Researcher: How does a nanobody grip a surface where oily side chains lie among charged groups and exposed backbone? It has to cover the former without leaving the latter short of hydrogen bonds. Our target is a bacterial HIT domain-containing protein.

The target sequence is: MKDNNCIFCKIANGEIPSSTLYEDDDFRVILDISPASKGHALILPKEHYNNIGVVPNTLSCRIPELAAKIGIASQKALGASGYNILVNTGESAGQTVFHCHIHIIPRYDNEKGILTWSLSEKAKENLENTLNSMKEALVNE

The starting nanobody is: QLQLVESGGGLVQAGGSMRLSCAASRNTAYFEMGWHRQAPGKQRELVAKIILLFIEYADSVKGRFTISRDNTKNTVYLQMNSLKVEDTAVYYCAAYDFSYNREYWGQGTQVTVSS

Co-folded model of the target and the binder:
Amino acid sequence: MKDNNCIFCKIANGEIPSSTLYEDDDFRVILDISPASKGHALILPKEHYNNIGVVPNTLSCRIPELAAKIGIASQKALGASGYNILVNTGESAGQTVFHCHIHIIPRYDNEKGILTWSLSEKAKENLENTLNSMKEALVNE
Amino acid sequence: QLQLVESGGGLVQAGGSMRLSCAASRNTAYFEMGWHRQAPGKQRELVAKIILLFIEYADSVKGRFTISRDNTKNTVYLQMNSLKVEDTAVYYCAAYDFSYNREYWGQGTQVTVSS
Repeated sequence: MKDNNCIFCKIANGEIPSSTLYEDDDFRVILDISPASKGHALILPKEHYNNIGVVPNTLSCRIPELAAKIGIASQKALGASGYNILVNTGESAGQTVFHCHIHIIPRYDNEKGILTWSLSEKAKENLENTLNSMKEALVNE
Repeated sequence: QLQLVESGGGLVQAGGSMRLSCAASRNTAYFEMGWHRQAPGKQRELVAKIILLFIEYADSVKGRFTISRDNTKNTVYLQMNSLKVEDTAVYYCAAYDFSYNREYWGQGTQVTVSS
């Protein structure tokens, strides 16, 4: 399913030219035009899905392998020492384009990591209740 | 909220060159960015637009004007060469945010081409 006003639908389906690394019937991988690091890439499903949680399993199961291939290529071609695979889901997690896209962000020696977090004392309160609530949600369909 | 600030306008003689800049207050890499102009007594018209790698120009400026961008500075440029008196107008930077269907405009910068 495509969305005529979605910029990532247009890019994924070739309506707007891009720096394409890889393409098949279901995905297009491009270099990000505003990269966080050299070789920063985006995996774009060609069908419109708002986020990773609604991508059919037949497609979503292919994303980790494709992401790893791109990350490995950045190590071989660009000298990256590692890479992040990042999927932002929802505005609170930093999603700004509501078409599922997976970031592959190569990392290099002498760079500080950009994906760190501080411990939250409040978040560990009542850990058992949090566990049980999440387990219940996973069982109910 | 997105702010767009144009700069670089002014007075130039016919045949001359001028570069306009549009600085955005945040990342616009996946926006449609463009320049429009409005001559006295006329309606605002598209001059050039850029969407990722796609660029489109008005027929009246093809070959003379070049739109470009520097995403590290969140800035879009319009290089205007071989300027004509009929290029005299207020030039506006515009941005369209596809995620929210929202349009943004700068305040405009005056370009005056004298004969």

Modeller: Every structure and outcome here is computed, and none is measured. Numbering runs sequentially along each chain, with no antibody scheme. The starting design, our current lead, has no reliably predicted position on the target.

Researcher: After swapping binder tyrosine 30 to isoleucine and leucine 53 to arginine, how does binding compare?

Modeller: It is predicted to be worse. CDR1, the first binding loop, loses an aromatic ring and hydroxyl, while CDR2 gains a positive charge. Neither design docks convincingly, so contacts cannot explain the result.

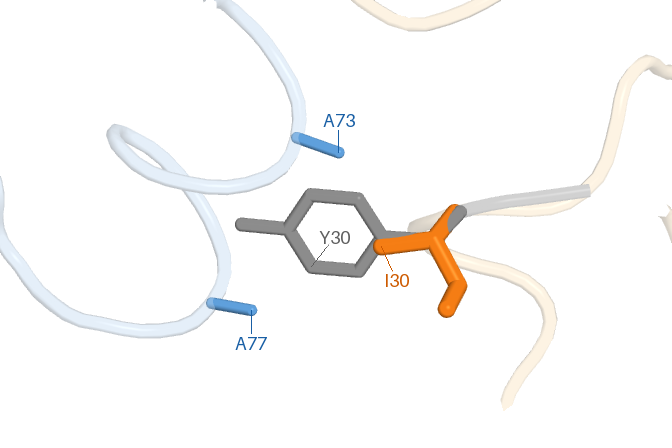
Tyrosine 30 to isoleucine, binders superposed, near target Ala73 and Ala77, with the old side chain gray, the new orange and target residues blue. The close-ups each come from a single predicted structure, whose polar contacts are dashed; a bond that most other predictions lack is treated as absent in the text.

Researcher: Would phenylalanine 98 to tyrosine and serine 99 to isoleucine, in the binder's CDR3, make it hold more firmly?

Modeller: No, less firmly, by prediction. One position gains a hydroxyl and the other trades its hydroxyl for branched hydrocarbon. The placement stays uncertain, and neither swap can be singled out.

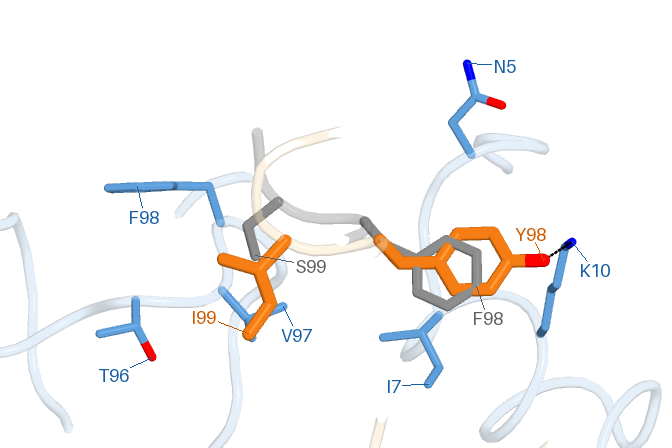
Phenylalanine 98 to tyrosine and serine 99 to isoleucine, with target Asn5, Ile7, Thr96 and Phe98.

Researcher: Gain, loss or no change from tyrosine 30 to tryptophan with tyrosine 100 to proline?

Modeller: A predicted loss. CDR1 gets a larger ring, while proline restricts the CDR3 backbone and removes an amide hydrogen. There is no dependable structure to show which matters.

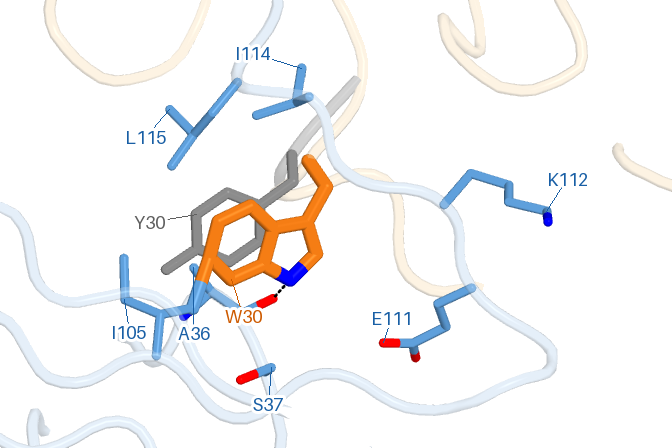
Tyrosine 30 to tryptophan, binders superposed, with target Ala36, Ile105 and Ile114.

Researcher: Would asparagine 27 to threonine with tyrosine 30 to glutamine be a step backward?

Modeller: Yes, modelled binding worsens. Both lie in CDR1, and glutamine offers less hydrophobic surface than tyrosine. That might contribute, but the interface remains unresolved.

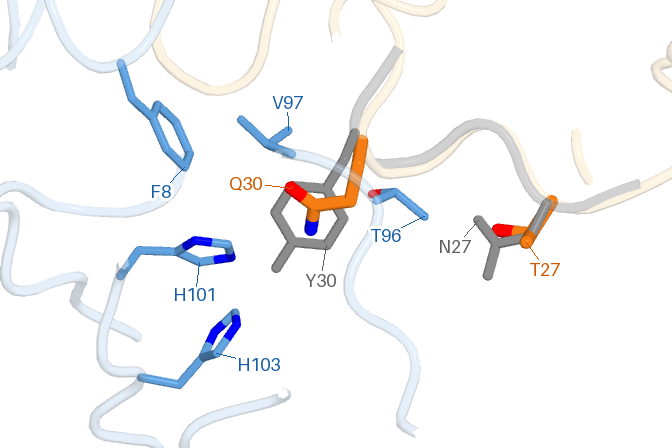
Asparagine 27 to threonine and tyrosine 30 to glutamine, binders superposed, with target Phe8, Val97 and His101.

Researcher: Does the binder tolerate leucine 53 to tryptophan together with phenylalanine 98 to tryptophan?

Modeller: No, predicted affinity falls. Extra aromatic bulk in CDR2 and CDR3 brings no settled binding mode, so the starting design remains the current lead.

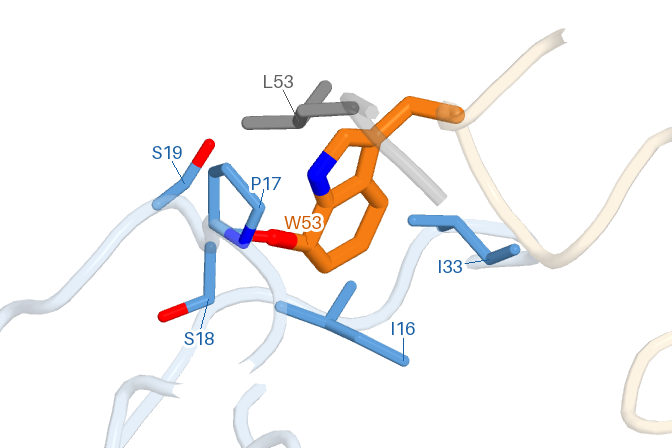
Leucine 53 to tryptophan, with target Ile16, Pro17, Ser18 and Ile33.

Researcher: Does tyrosine 30 to tryptophan with phenylalanine 54 to leucine improve, impair or maintain binding?

Modeller: It is expected to improve it, and both swaps enter the current lead. The binder now takes a definite position. Its Trp30 nestles against target Phe8, Ile11, Ile30, Ile33, Leu42 and Val97, a hydrophobic cluster suited to a broad ring. Its Leu54, in CDR2, rests on target Ile16 and Pro17. The swaps share the credit, particularly as Trp30 also appears in a losing variant.

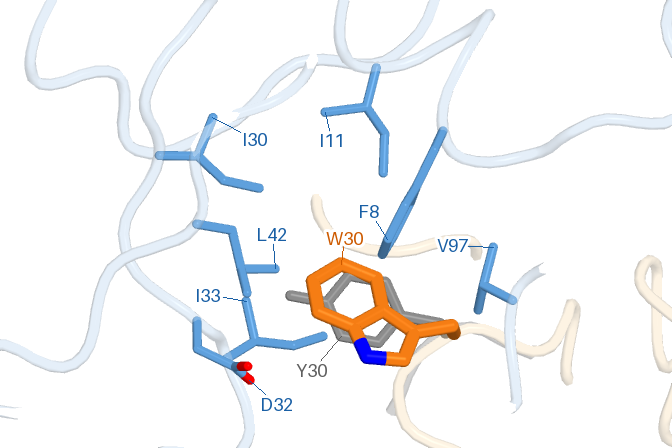
Tyrosine 30 to tryptophan, with target Phe8, Ile11, Ile30, Ile33, Leu42 and Val97.

Researcher: Following asparagine 27 to serine and asparagine 101 to threonine, how does the variant compare with the current lead?

Modeller: It is predicted to bind comparably, and neither swap is kept. Binder Asn27 only grazes target Ser34, and serine finds no lasting partner. In CDR3, either residue at 101 just brushes target Asn5. These small polar groups seem peripheral here.

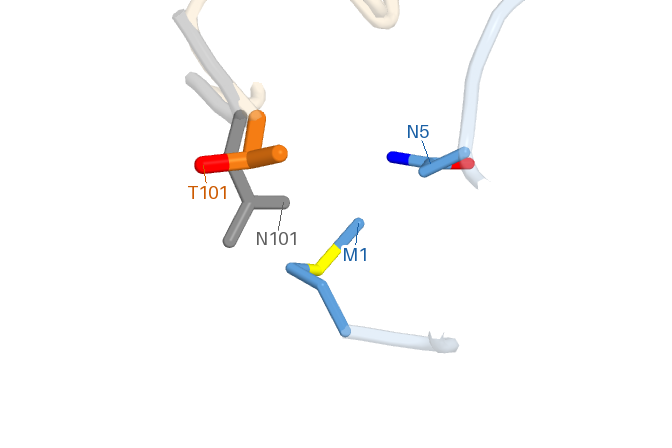
Asparagine 101 to threonine, with target Met1 and Asn5.

Researcher: Would leucine 53 to histidine and tyrosine 100 to phenylalanine give a firmer hold?

Modeller: No, the predicted hold is far weaker. In the current lead, Leu53 lies against target Pro17 and Ser18, while Tyr100 hydrogen-bonds to target Glu91 and leans on it and target Phe98. The variant cannot be placed reliably. Histidine is more polar than leucine and phenylalanine lacks the hydroxyl, so either could be costly.

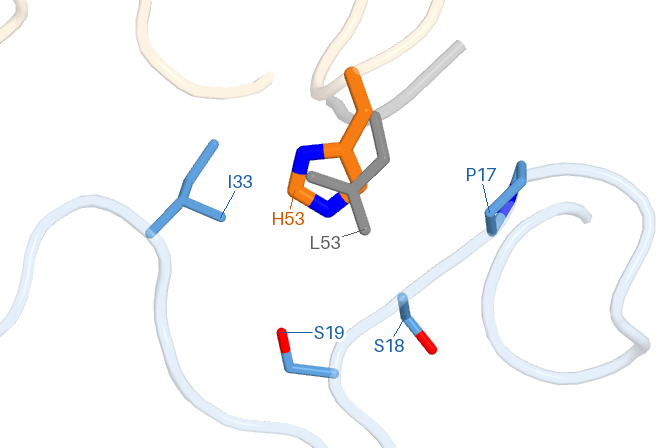
Leucine 53 to histidine, with target Pro17, Ser18, Ser19 and Ile33.

Researcher: Gain, loss or no change from binder tyrosine 96 to histidine and phenylalanine 98 to leucine?

Modeller: A large computed loss. Beforehand, binder Tyr96 hydrogen-bonds to target Asn5, and binder Phe98 covers target Asn5 and Ile7. Afterward, the docking is uncertain. Both CDR3 replacements are smaller and may fail to reach that patch.

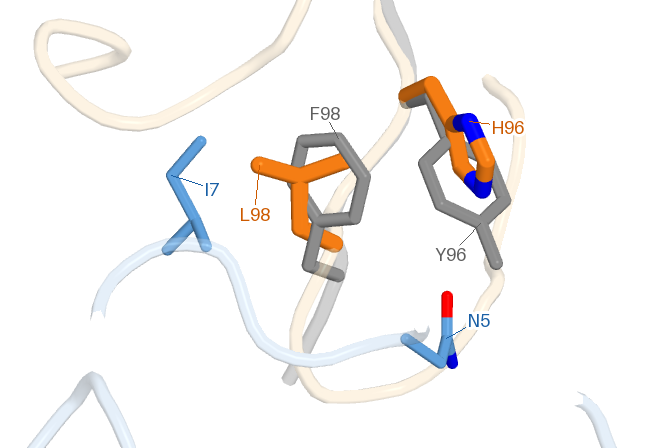
Tyrosine 96 to histidine and phenylalanine 98 to leucine, binders superposed, with target Asn5 and Ile7.

Researcher: Would serine 99 to glycine alone set the binder back?

Modeller: Yes, predicted binding worsens. Ser99 in CDR3 hydrogen-bonds to the backbone of target Thr96 and sits against target Phe98. Glycine keeps neither contact, and the bond from binder Tyr96 to target Asn5 also disappears. The serine may therefore both anchor the loop and help hold its shape.

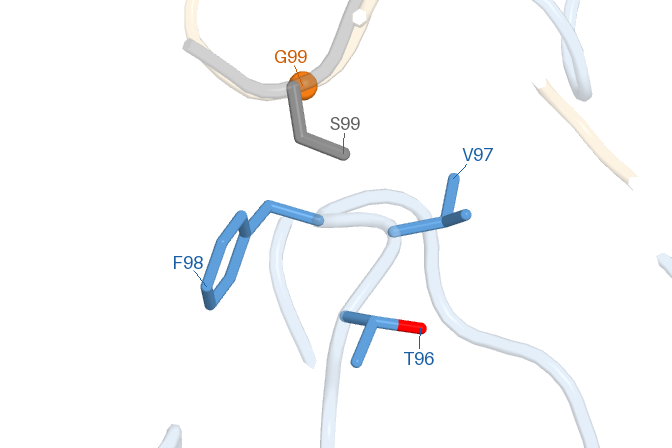
Serine 99 to glycine, with target Thr96, Val97 and Phe98.

Researcher: Are asparagine 27 to glutamine and tyrosine 100 to methionine tolerated?

Modeller: No, modelled affinity drops. Binder Asn27 has only a glancing contact with target Ser34, whereas Tyr100 engages target Glu91 and Phe98. The variant has no trustworthy placement. Methionine lacks both ring and hydroxyl, making it the likelier cause, though the swaps are not separated.

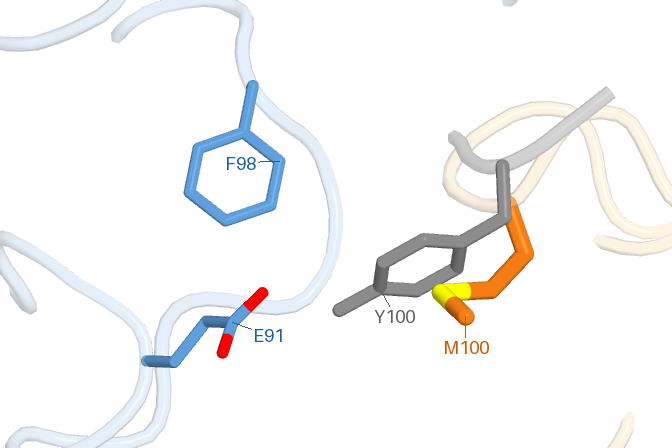
Tyrosine 100 to methionine, with target Glu91 and Phe98.

Researcher: What is your estimate for leucine 53 to threonine: improved, impaired or maintained?

Modeller: Binding is expected to be impaired. Binder Leu53 meets target Pro17 and Ser18, and with threonine the complex becomes ill-defined. A shorter, more polar side chain probably covers the proline ring less well.

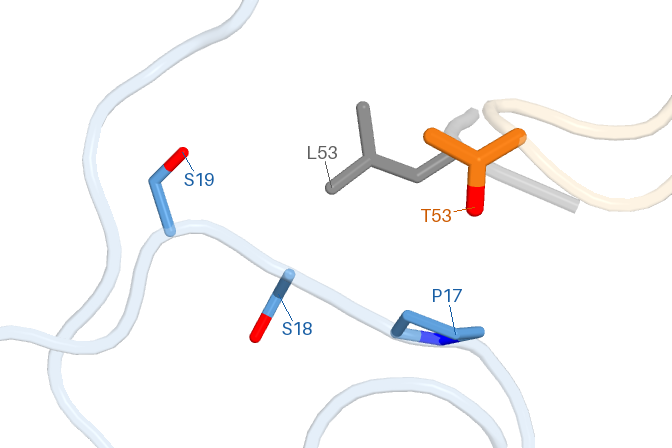
Leucine 53 to threonine, with target Pro17, Ser18 and Ser19.

Researcher: After tryptophan 30 to tyrosine and asparagine 101 to aspartate, how does the binder compare?

Modeller: It is predicted to bind better, and this variant becomes the current lead. Relative to tryptophan, Tyr30 gives up target Ile30, Leu42 and Val97 but keeps Phe8, Ile11 and Ile33. It also meets target Asp32, hydrogen-bonding to it and to the backbone of Ile33. Binder Asp101, like asparagine, only skims target Asn5.

Tyrosine plausibly suits a hydrophobic patch with a polar edge, although the new charge at 101 could contribute. Since this restores the starting residue at 30, tryptophan is not required for a well-defined complex.

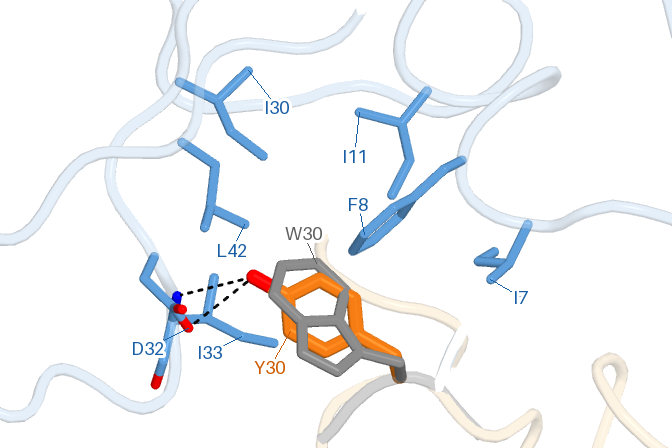
Tryptophan 30 to tyrosine, with target Phe8, Ile11, Asp32 and Ile33.

Researcher: Gain, loss or no change from alanine 29 to tyrosine and tyrosine 30 to proline?

Modeller: A large predicted loss. Binder Ala29 sits against target Ile33, next to the contacts of Tyr30, and the variant has no clear binding mode. Proline cannot supply the ring or hydroxyl, while tyrosine at 29 may crowd the surface. Either could disrupt CDR1.

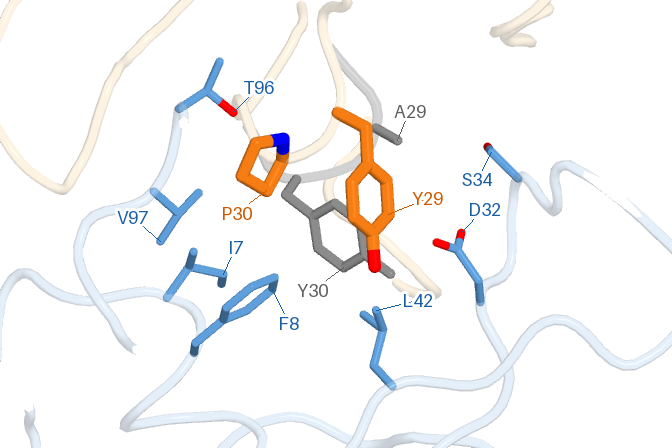
Alanine 29 to tyrosine and tyrosine 30 to proline, with target Ile7, Phe8, Asp32 and Ser34.

Researcher: Would leucine 52 to alanine be a step backward?

Modeller: No, it is a large predicted step forward, and it joins the current lead. Leu52 in CDR2 presses on target Ile11, Ile16, Ser18 and Ile33, whereas alanine scarcely reaches those isoleucines. Yet other binder residues gain contacts: Tyr30 with target Ile7, Leu53 with target Ile33, and Leu54 with target Ile16. I infer that the leucine acts as a wedge, and trimming it lets its neighbours settle. A side chain can touch plenty of target and still be too big.

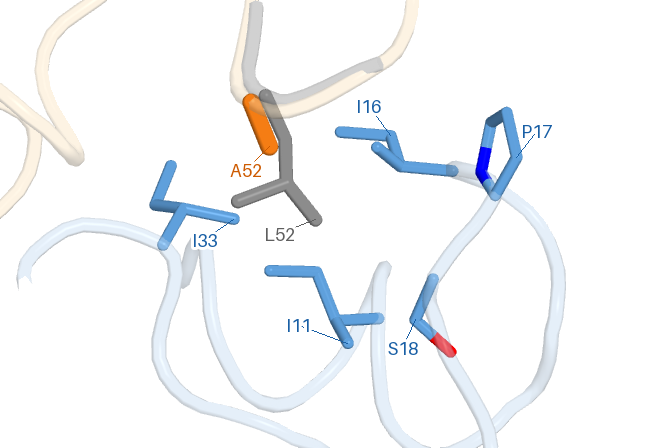
Leucine 52 to alanine, with target Ile11, Ile16, Ser18 and Ile33.

Researcher: With leucine 53 to valine, would the binder hold on more firmly?

Modeller: No, far less firmly in the prediction. Binder Leu53 now spans target Pro17, Ser18 and Ile33, and valine leaves the docking in doubt. Valine is hydrophobic too, but like threonine it is shorter and branches close to the backbone, suggesting that reach and shape matter here.

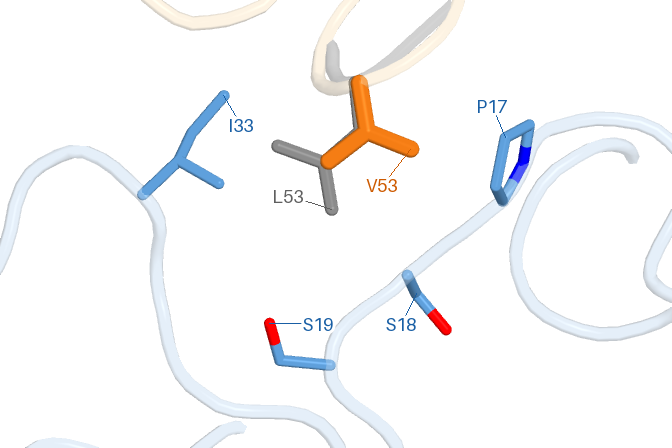
Leucine 53 to valine, binders superposed, with target Pro17, Ser18 and Ile33.

Researcher: Can the binder take leucine 54 to lysine and phenylalanine 98 to arginine without losing affinity?

Modeller: No, computed affinity falls sharply. Lys54 still lies along target Ile16 and Pro17, but Arg98 keeps only target Asn5, losing Ile7. Binder Ile51 shifts from target Ile16 to Ile7, Tyr100 gains packing against target Glu91, and Tyr96 loses its hydrogen bond to target Asn5. Placing positive charges beside hydrophobic surface is probably costly, though the blame cannot be divided.

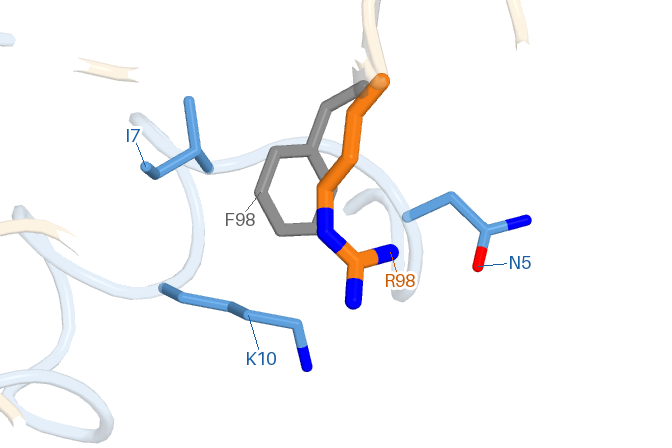
Phenylalanine 98 to arginine, with target Asn5, Ile7 and Lys10.

Researcher: Which design comes out best overall?

Modeller: The one carrying leucine 52 to alanine, phenylalanine 54 to leucine and asparagine 101 to aspartate, with Tyr30 as at the start. It is predicted to bind far better than the starting design, with a confidently modelled interface.

Its sequence is: QLQLVESGGGLVQAGGSMRLSCAASRNTAYFEMGWHRQAPGKQRELVAKIIALLIEYADSVKGRFTISRDNTKNTVYLQMNSLKVEDTAVYYCAAYDFSYDREYWGQGTQVTVSS

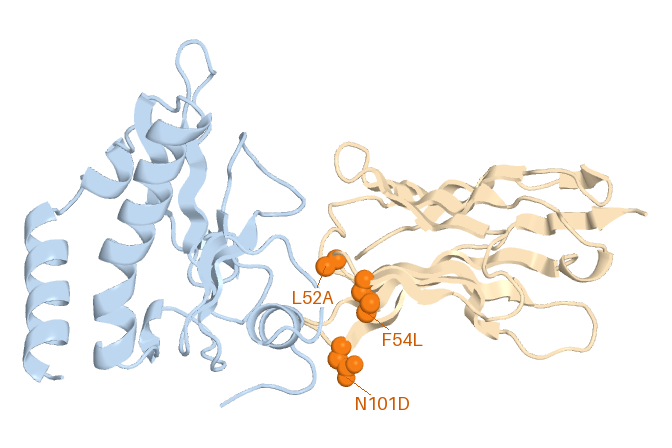
The whole final complex, with the target pale blue, the binder pale orange and side chains that differ from the start as orange spheres.

Researcher: So what does this target want from a binder?

Modeller: In CDR1, the predictions favor a ring with a polar tip at 30. Tyrosine covers target Ile7, Phe8, Ile11 and Ile33 while hydrogen-bonding to Asp32 and the Ile33 backbone. Around it, binder Ala29 touches target Ile33, Asn27 bonds to target Ser34 in the final model, and framework Asn71 bonds to the target's Ile33 backbone.

In CDR2, they favor a small residue at 52 among larger aliphatic ones. Binder Ile51, Leu53 and Leu54 together cover target Ile16, Pro17, Ser18 and Ile33, and leucine is preferred to every alternative tried at 53.

In CDR3, they favor keeping the aromatics and hydroxyls: binder Tyr96 for target Asn5, binder Phe98 for target Asn5 and Ile7, Ser99 for the backbone of target Thr96, and Tyr100 for target Glu91 and Phe98.

The clearest things to avoid are leucine's bulk at 52, short branched residues at 53 and glycine at 99. With less certainty, because the swaps come in pairs, the predictions also disfavor proline at 30 or 100, removing the Tyr100 hydroxyl, and positive charge at binder positions 53, 54 or 98.